Side-chain replacements in a nanobody against an FeS cluster biogenesis protein

The target is an FeS cluster biogenesis domain-containing protein from Bacillales.

Target sequence: MIITPYAAARLSWMIADEPDADKLGIRLIMTTTGCGSYTYSIAITEKDESDRELDVRGIRLFYKHTEEDQLAGILIDCDAATNRFSISHSLPLQTDCPHIN

Starting nanobody, numbered sequentially along the chain: QVQLQESGGGLVQAGGSLRLSCTTSGFTNSAFMISWFRQAPGEEREFVGAITWRRGKTDYADSVKGRFTISRDNAKNTFYLQMNSLKTEDTAVYYCAKMVLGRDPSGLGYQQYWGQGTQVTVSS

Here is the predicted structure of the unmutated complex.
């Protein structure tokens, strides 16, 4: 997993504004949108008992052990022109497509 | 629902000053910031600056540092962009935006909300 320097700085900046910042990290939200595609987002959270923890450029990431292989290809970037986060996978996961409908 | 309303745009001579306002209402997640962007015709939208709402930390694009100041009035849910020493290249539609990192398990994740924009025109 990679978080770019600007994305890490912006995440840190927003987390540091929170009164509970010392307990906070991020969680990757991955949602399948059907055959062959996923959408990604990020949330802030405290660690729960079943989470594993990774430090990526000073950002704490909380994840489940079943997600570990998927994290290897994740890129979190932030566009300095719009402050829009983008989350992508260098090797996009290919899901078996069920019968449509 | 989050709503944003910009005001204070208009025509101003180069070297002049203008203050934009951004009033926000609706649901506020615990981690957000207010950002200002601008877009001139035929150009991509450009970051101007941002402010965190609790601690009031600011960040500015290099092109506006020292000329523009972002501030907040939390009692009025209003954020300001004070623009001084205006140049013709500052001519653009200015947008305020609310950038939110949702808290797990809310399910919301990362969200952006945008105002409609206000025109600033700097004449020479």
């Amino acid at each position: 997993m990679i978080i770019t320097p600007y994305a890490a700085a912006r995440l840190s900046w927003m987390i540091a504004d929170e009164p509970d910042a010392d307990k906070l990290g991020i969680r990757l939200i991955m949602t399948t949108t059907g055959c062959g595609s996923y959408t990604y987002s990020i949330a802030i959270t405290e660690k729960d008992e079943s989470d594993r923890e990774l430090d990526v450029r000073g950002i704490r990431l909380f994840y489940k052990h079943t997600e570990e292989d998927q994290l290897a290809g994740i890129l979190i970037d932030c566009d300095a022109a719009t402050n829009r986060f983008s989350i992508s996978h260098s090797l996009p996961l290919q899901t078996d497509c069920p019968h449509i409908n | 629902q989050v709503q944003l309303q910009e005001s204070g745009g208009g025509l101003v001579q180069a070297g002049g000053s203008l203050r934009l306002s951004c009033t926000t209402s609706g649901f506020t997640n615990s981690a957000f910031m207010i950002s200002w962007f601008r877009q001139a015709p035929g150009e991509e939208r450009e970051f101007v600056g941002a402010i965190t709402w609790r601690r009031g930390k600011t960040d500015y694009a290099d092109s506006v540092k020292g000329r523009f100041t972002i501030s907040r009035d939390n009692a009025k849910n209003t954020f300001y962009l004070q623009m001084n020493s205006l140049k013709t290249e500052d001519t653009a539609v200015y947008y305020c935006a609310k950038m939110v990192l949702g808290r797990d398990p809310s399910g919301l994740g990362y969200q952006q909300y945008w105002g409609q924009g206000t025109q600033v025109t700097v004449s020479s």

All structures here are predicted, and each binding outcome is computed from their interfaces rather than measured.

Trial 1 is Gly109Asn in CDR3, where the glycine only grazes target Ile29, Ser41, Ile42 and Ala43. Predicted binding is essentially unchanged, so the starting design remains the baseline. The asparagine hydrogen bonds to target Ser41, but binder Phe47 loses its backbone bond to target Ala81, possibly offsetting the gain.

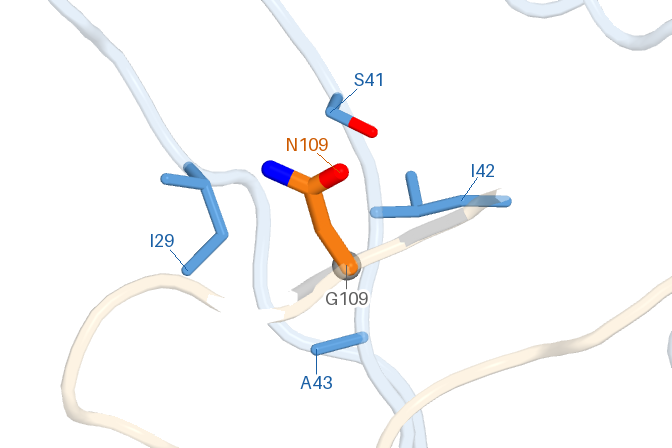
Gly109Asn beside target Ile29, Ser41, Ile42 and Ala43, with the old residue gray, the new one orange and the target's residues blue. Each close-up shows one of several predicted models, with close polar atoms joined by dashes; the text follows the consensus of the predictions, so the two can differ.

Trial 2, Ala31Ile, enlarges a CDR1 side chain resting against target Glu18. The variant comes out level in the prediction and is set aside. Isoleucine also reaches target Met14 and Ile44, but polar contacts are lost elsewhere, and the extra hydrophobic packing brings no evident benefit.

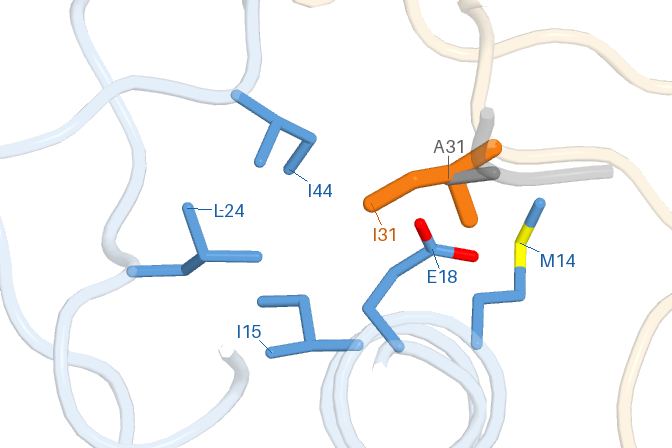
Ala31Ile with target Met14, Glu18 and Ile44.

Trial 3 is Leu101Ala in CDR3. The leucine sits against a hydrophobic patch of target Leu11, Met14, Ile42 and Ile44. Computed binding goes down sharply, and leucine stays. Alanine reaches only Ile44, and nearby binder Arg103 and Asp104 also lose contacts. A methyl group is probably too small to cover the patch.

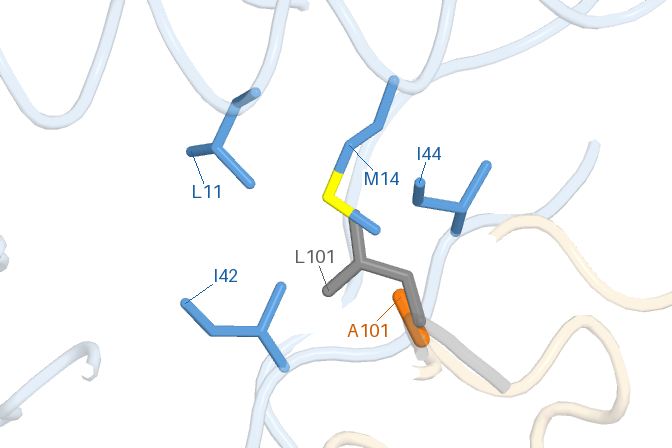
Leu101Ala with target Leu11, Met14, Ile42 and Ile44.

Trial 4, Gly102Pro, changes the next CDR3 residue, whose backbone hydrogen bonds to that of Ile44 in a target strand. The replacement is predicted to strengthen binding and enters the baseline. Proline keeps that bond and lies against target Ala43, while binder Pro105 gains contact with target Arg27 and Thr45. The ring may hold the loop in a shape suited to pairing with the strand.

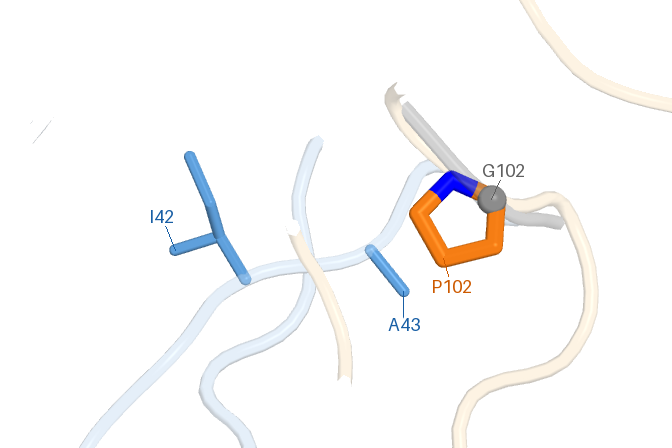
Gly102Pro beside target Ile42 and Ala43.

Trial 5 is Gln112Ser, at a CDR3 glutamine that hydrogen bonds to target Arg84 and the backbone of Thr82. Computed binding goes up, and Ser112 is carried forward with Pro102. Serine keeps only the Arg84 bond, while binder Ser35 gains a bond to the target Thr82 backbone and contact with Asn83. The nanobody may settle more favorably against this target loop.

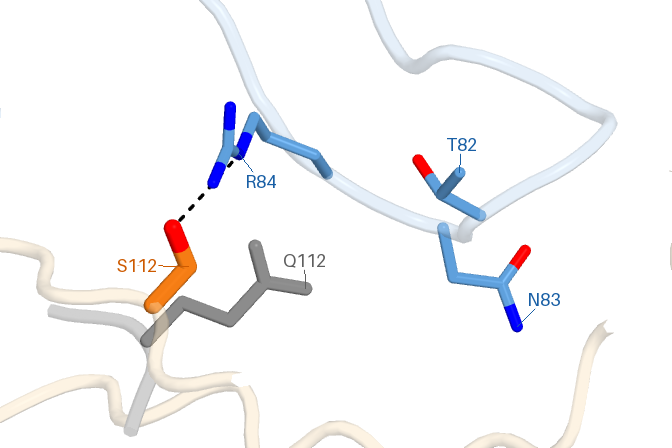
Gln112Ser with target Thr82, Asn83 and Arg84.

Trial 6, Ser30Arg, puts a positive charge at a CDR1 position that just brushes target Glu18. It comes out behind in the prediction and is dropped. Arginine forms no salt bridge with the glutamate and remains peripheral. Binder Ser35 and Leu101 lose contacts elsewhere, but nothing local explains the decline.

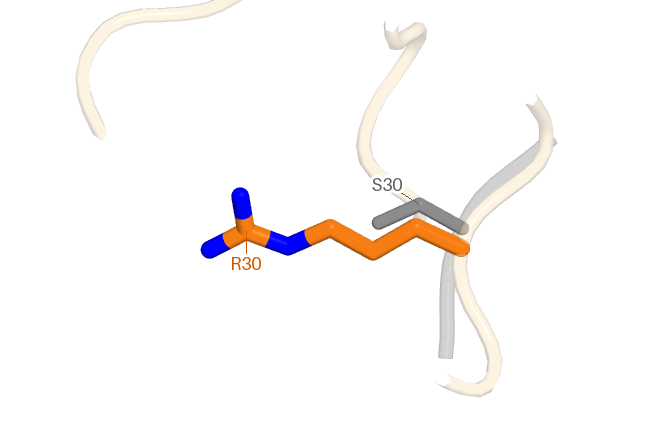
Ser30Arg, with no target residue near enough to be drawn.

Trial 7 is Arg103Ser in CDR3. The arginine forms salt bridges with target Glu18 and Asp20 and leans on Leu24 and Ile44. Predicted binding is greatly reduced, so the baseline stands. Serine hardly reaches target Ile44 and Thr45. The likely cost is losing both the charge pairing and the packing of arginine's long aliphatic stem.

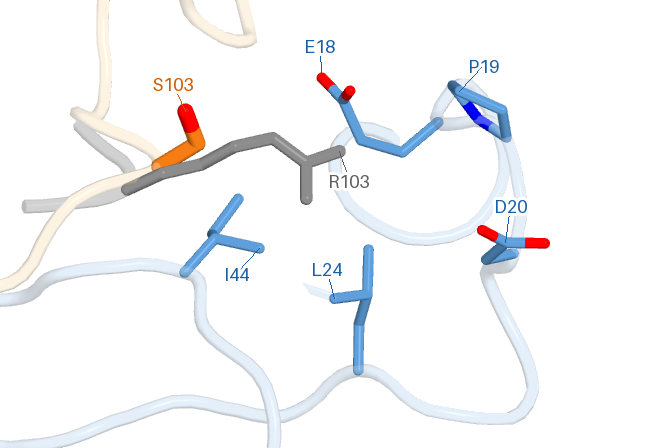
Arg103Ser with target Glu18, Asp20, Leu24 and Ile44.

Trial 8, Pro102His, exchanges the proline that touches target Ala43 and bonds to the Ile44 backbone. By the model, this variant is less likely to bind, and proline is retained. Histidine preserves the backbone bond but not the Ala43 contact, and it presumably constrains the loop less.

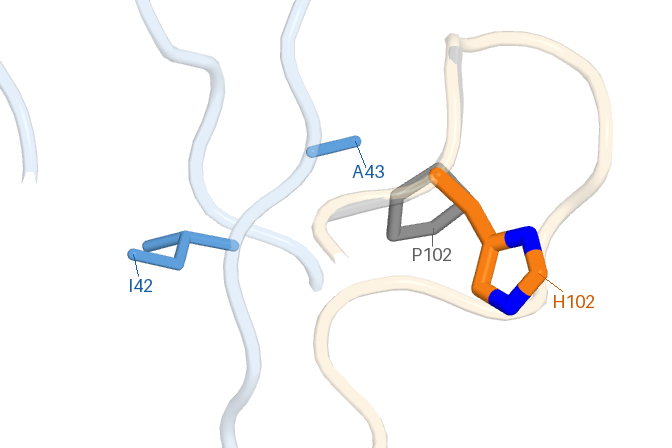
Pro102His beside target Ile42 and Ala43.

Trial 9 is Ser112Tyr, at the serine bonded to target Arg84. Computed binding holds about steady, and serine stays. Tyrosine rests against Arg84 and hydrogen bonds to the target Thr82 backbone, while binder Ser35 loses the contacts it gained earlier. Since a bulky ring does about as well, small size alone cannot explain serine's advantage over glutamine.

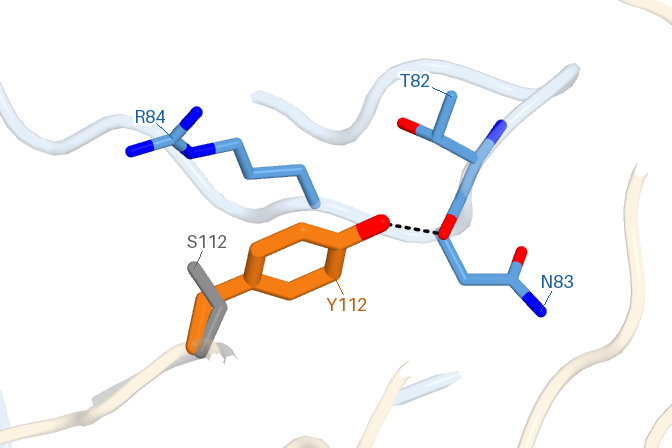
Ser112Tyr with target Thr82, Asn83 and Arg84.

Trial 10, Ser35Ile, replaces a CDR1 serine that hydrogen bonds to target Asn83 and the Thr82 backbone. The prediction shows no clear change, and the baseline is kept. Isoleucine contacts Asn83 without either bond, suggesting that these bonds are dispensable or that nonpolar packing makes up for them.

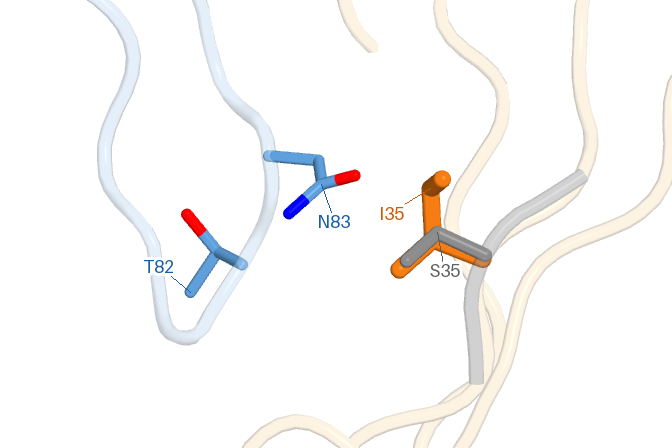
Ser35Ile beside target Thr82 and Asn83.

Trial 11 is Arg103Glu, reversing the charge that pairs with target Glu18 and Asp20. The variant comes out far behind in the prediction and is discarded. The model cannot place it reliably on the target, so no new contacts can be described. Repulsion between the glutamate and the two acidic target residues is a plausible cause.

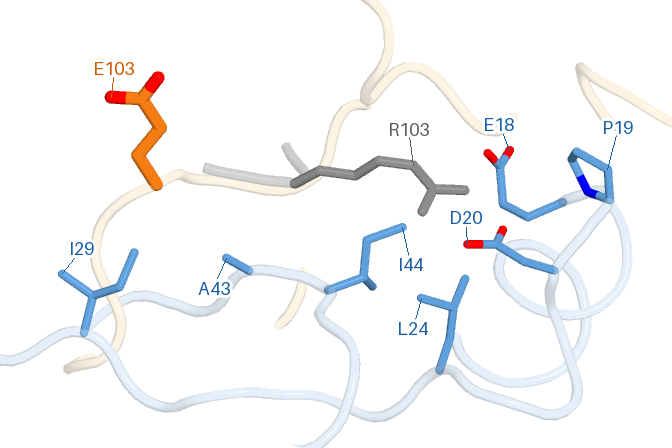
Arg103Glu laid onto the earlier design's pose, with target Glu18, Asp20, Leu24 and Ile44.

Trial 12, Thr52His, is in CDR2, where the threonine lies against Trp13 and Asp17 of a target helix and hydrogen bonds to Asp17. The replacement is predicted to weaken binding and is not kept. Histidine touches both residues but bonds to the Trp13 backbone instead, and binder Ser35 loses its contacts. A compact hydroxyl side chain seems to suit the aspartate better.

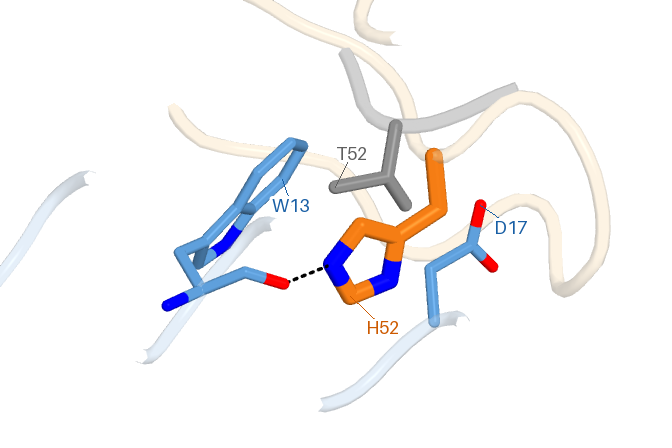
Thr52His beside target Trp13 and Asp17.

Trial 13 is Arg55Lys, also in CDR2. The arginine hydrogen bonds to the backbone of target Ala16, rests on target Asp17 and bonds to it through its own backbone. Predicted binding is about the same, and arginine remains. Lysine reproduces all these contacts, so either long, basic side chain appears adequate.

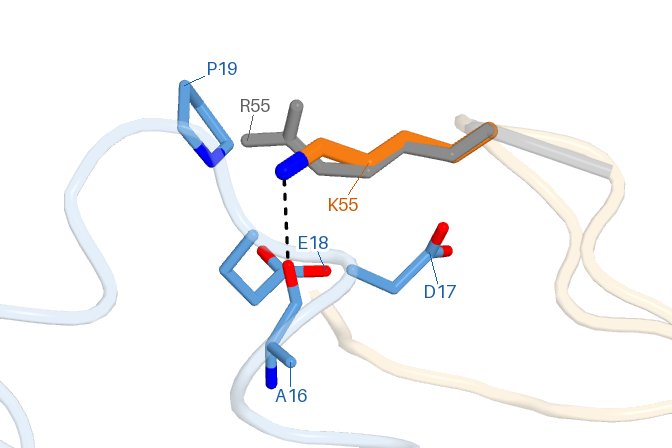
Arg55Lys with target Ala16, Asp17, Glu18 and Pro19.

Trial 14, Leu101Trp, returns to the leucine covering target Leu11, Met14, Ile42 and Ile44. Computed binding goes down, leaving the baseline as it is. Tryptophan trades Leu11 for target Phe85, and binder Ser35 loses its hold on target Thr82 and Asn83. The indole may be too bulky to fit without shifting the surrounding interface.

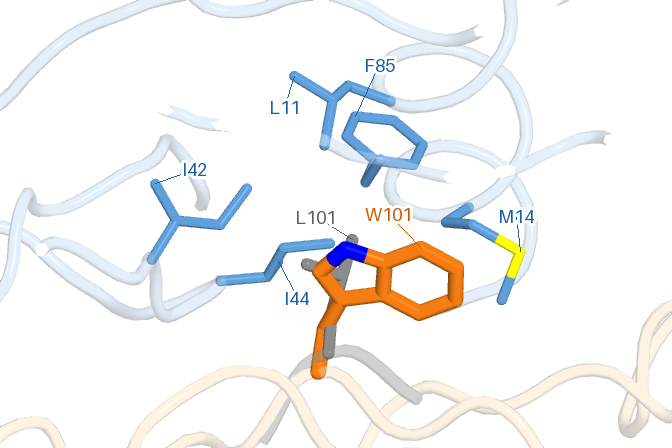
Leu101Trp with target Leu11, Met14, Ile42, Ile44 and Phe85.

Trial 15 is Pro102Gly, restoring the starting residue where proline meets target Ala43 and Ile44, now with binder Ser112 present. By the model, the variant is much less likely to bind, so proline stays. Glycine keeps the Ile44 backbone bond and loses the Ala43 contact. Its greater flexibility may explain why it fares worse than histidine, which makes the same bond.

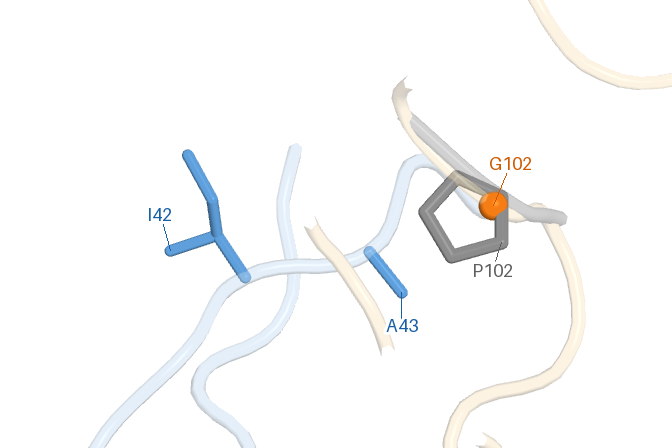
Pro102Gly beside target Ile42 and Ala43.

Trial 16, Leu101Ile, keeps the size but moves the branch point of the side chain on target Leu11, Met14, Ile42 and Ile44. Predicted binding is improved, and Ile101 joins the baseline. Isoleucine gives up Leu11 and picks up target Ala43, which binder Pro102 no longer contacts. Branching near the backbone favors extended conformations and may fit the target strand more closely.

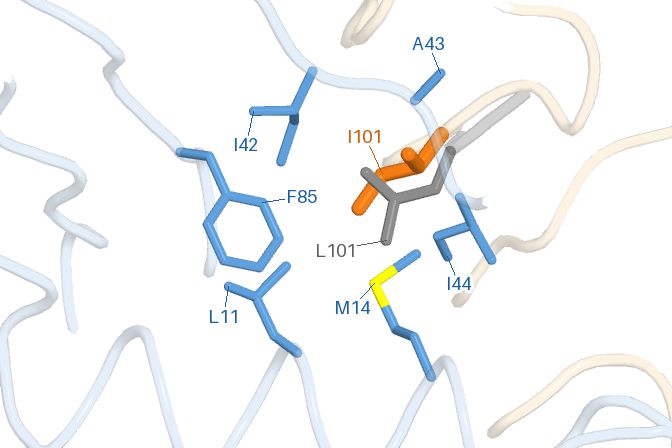
Leu101Ile with target Leu11, Met14, Ile42, Ala43 and Ile44.

Trial 17 is Ile51Val, shortening a CDR2 residue in only glancing contact with target Trp13. Computed binding scarcely moves, and isoleucine is kept. Valine's contact with Trp13 is just as marginal, which probably explains why trimming a carbon matters so little.

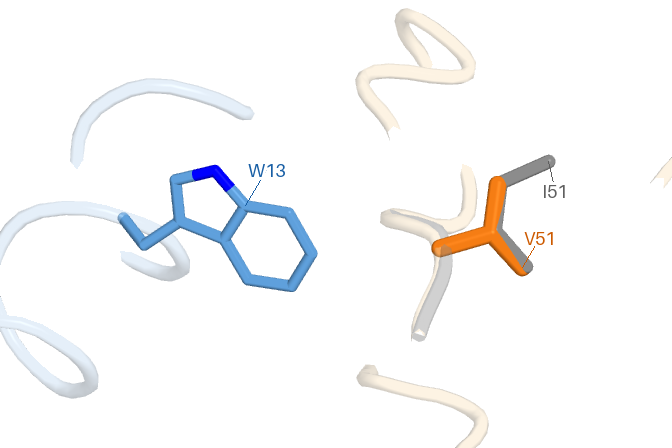
Ile51Val beside target Trp13.

The best design is Leu101Ile/Gly102Pro/Gln112Ser. It comes out far ahead of the start in the prediction, and its interface is modelled with confidence.

Its sequence: QVQLQESGGGLVQAGGSLRLSCTTSGFTNSAFMISWFRQAPGEEREFVGAITWRRGKTDYADSVKGRFTISRDNAKNTFYLQMNSLKTEDTAVYYCAKMVIPRDPSGLGYQSYWGQGTQVTVSS

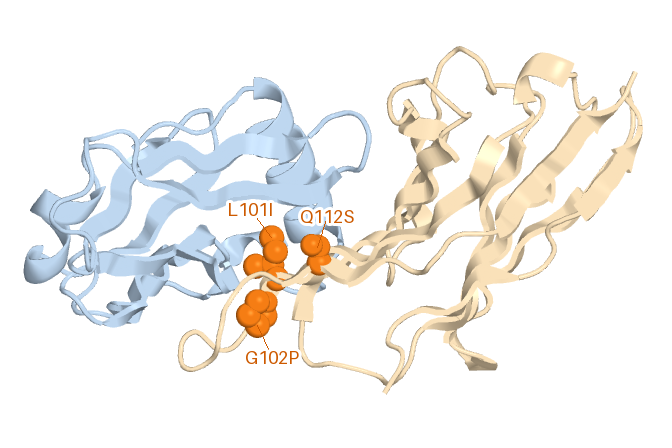
The whole final complex, with the target pale blue, the binder pale orange and the side chains that differ from the start as orange spheres.

Against this target, the predictions favor a binder anchored by CDR3 positions 101 to 103. Position 101 does best with a medium-sized, branched hydrophobic side chain on target Met14, Ile42 and Ile44, with isoleucine ahead of leucine. Position 102 favors proline, probably to stiffen the backbone that pairs with target Ile44. Position 103 favors arginine, whose charge meets target Glu18 and Asp20. In CDR2, threonine is preferred to histidine at 52, beside target Trp13 and Asp17, while 55 accepts arginine or lysine. Near target Arg84, serine at 112 is favored over glutamine, and tyrosine does about as well as serine. Binder Met33, Arg54, Asp59 and Tyr110 also sit in the modelled interface, though no trial tests them.

The predictions argue most strongly against alanine at 101, glycine at 102, and serine or glutamate at 103. Tryptophan at 101, histidine at 102 and arginine at 30 are also disfavored. Added contacts at 31 and 109 leave computed binding where it was, so a new contact alone is a poor guide to a better design.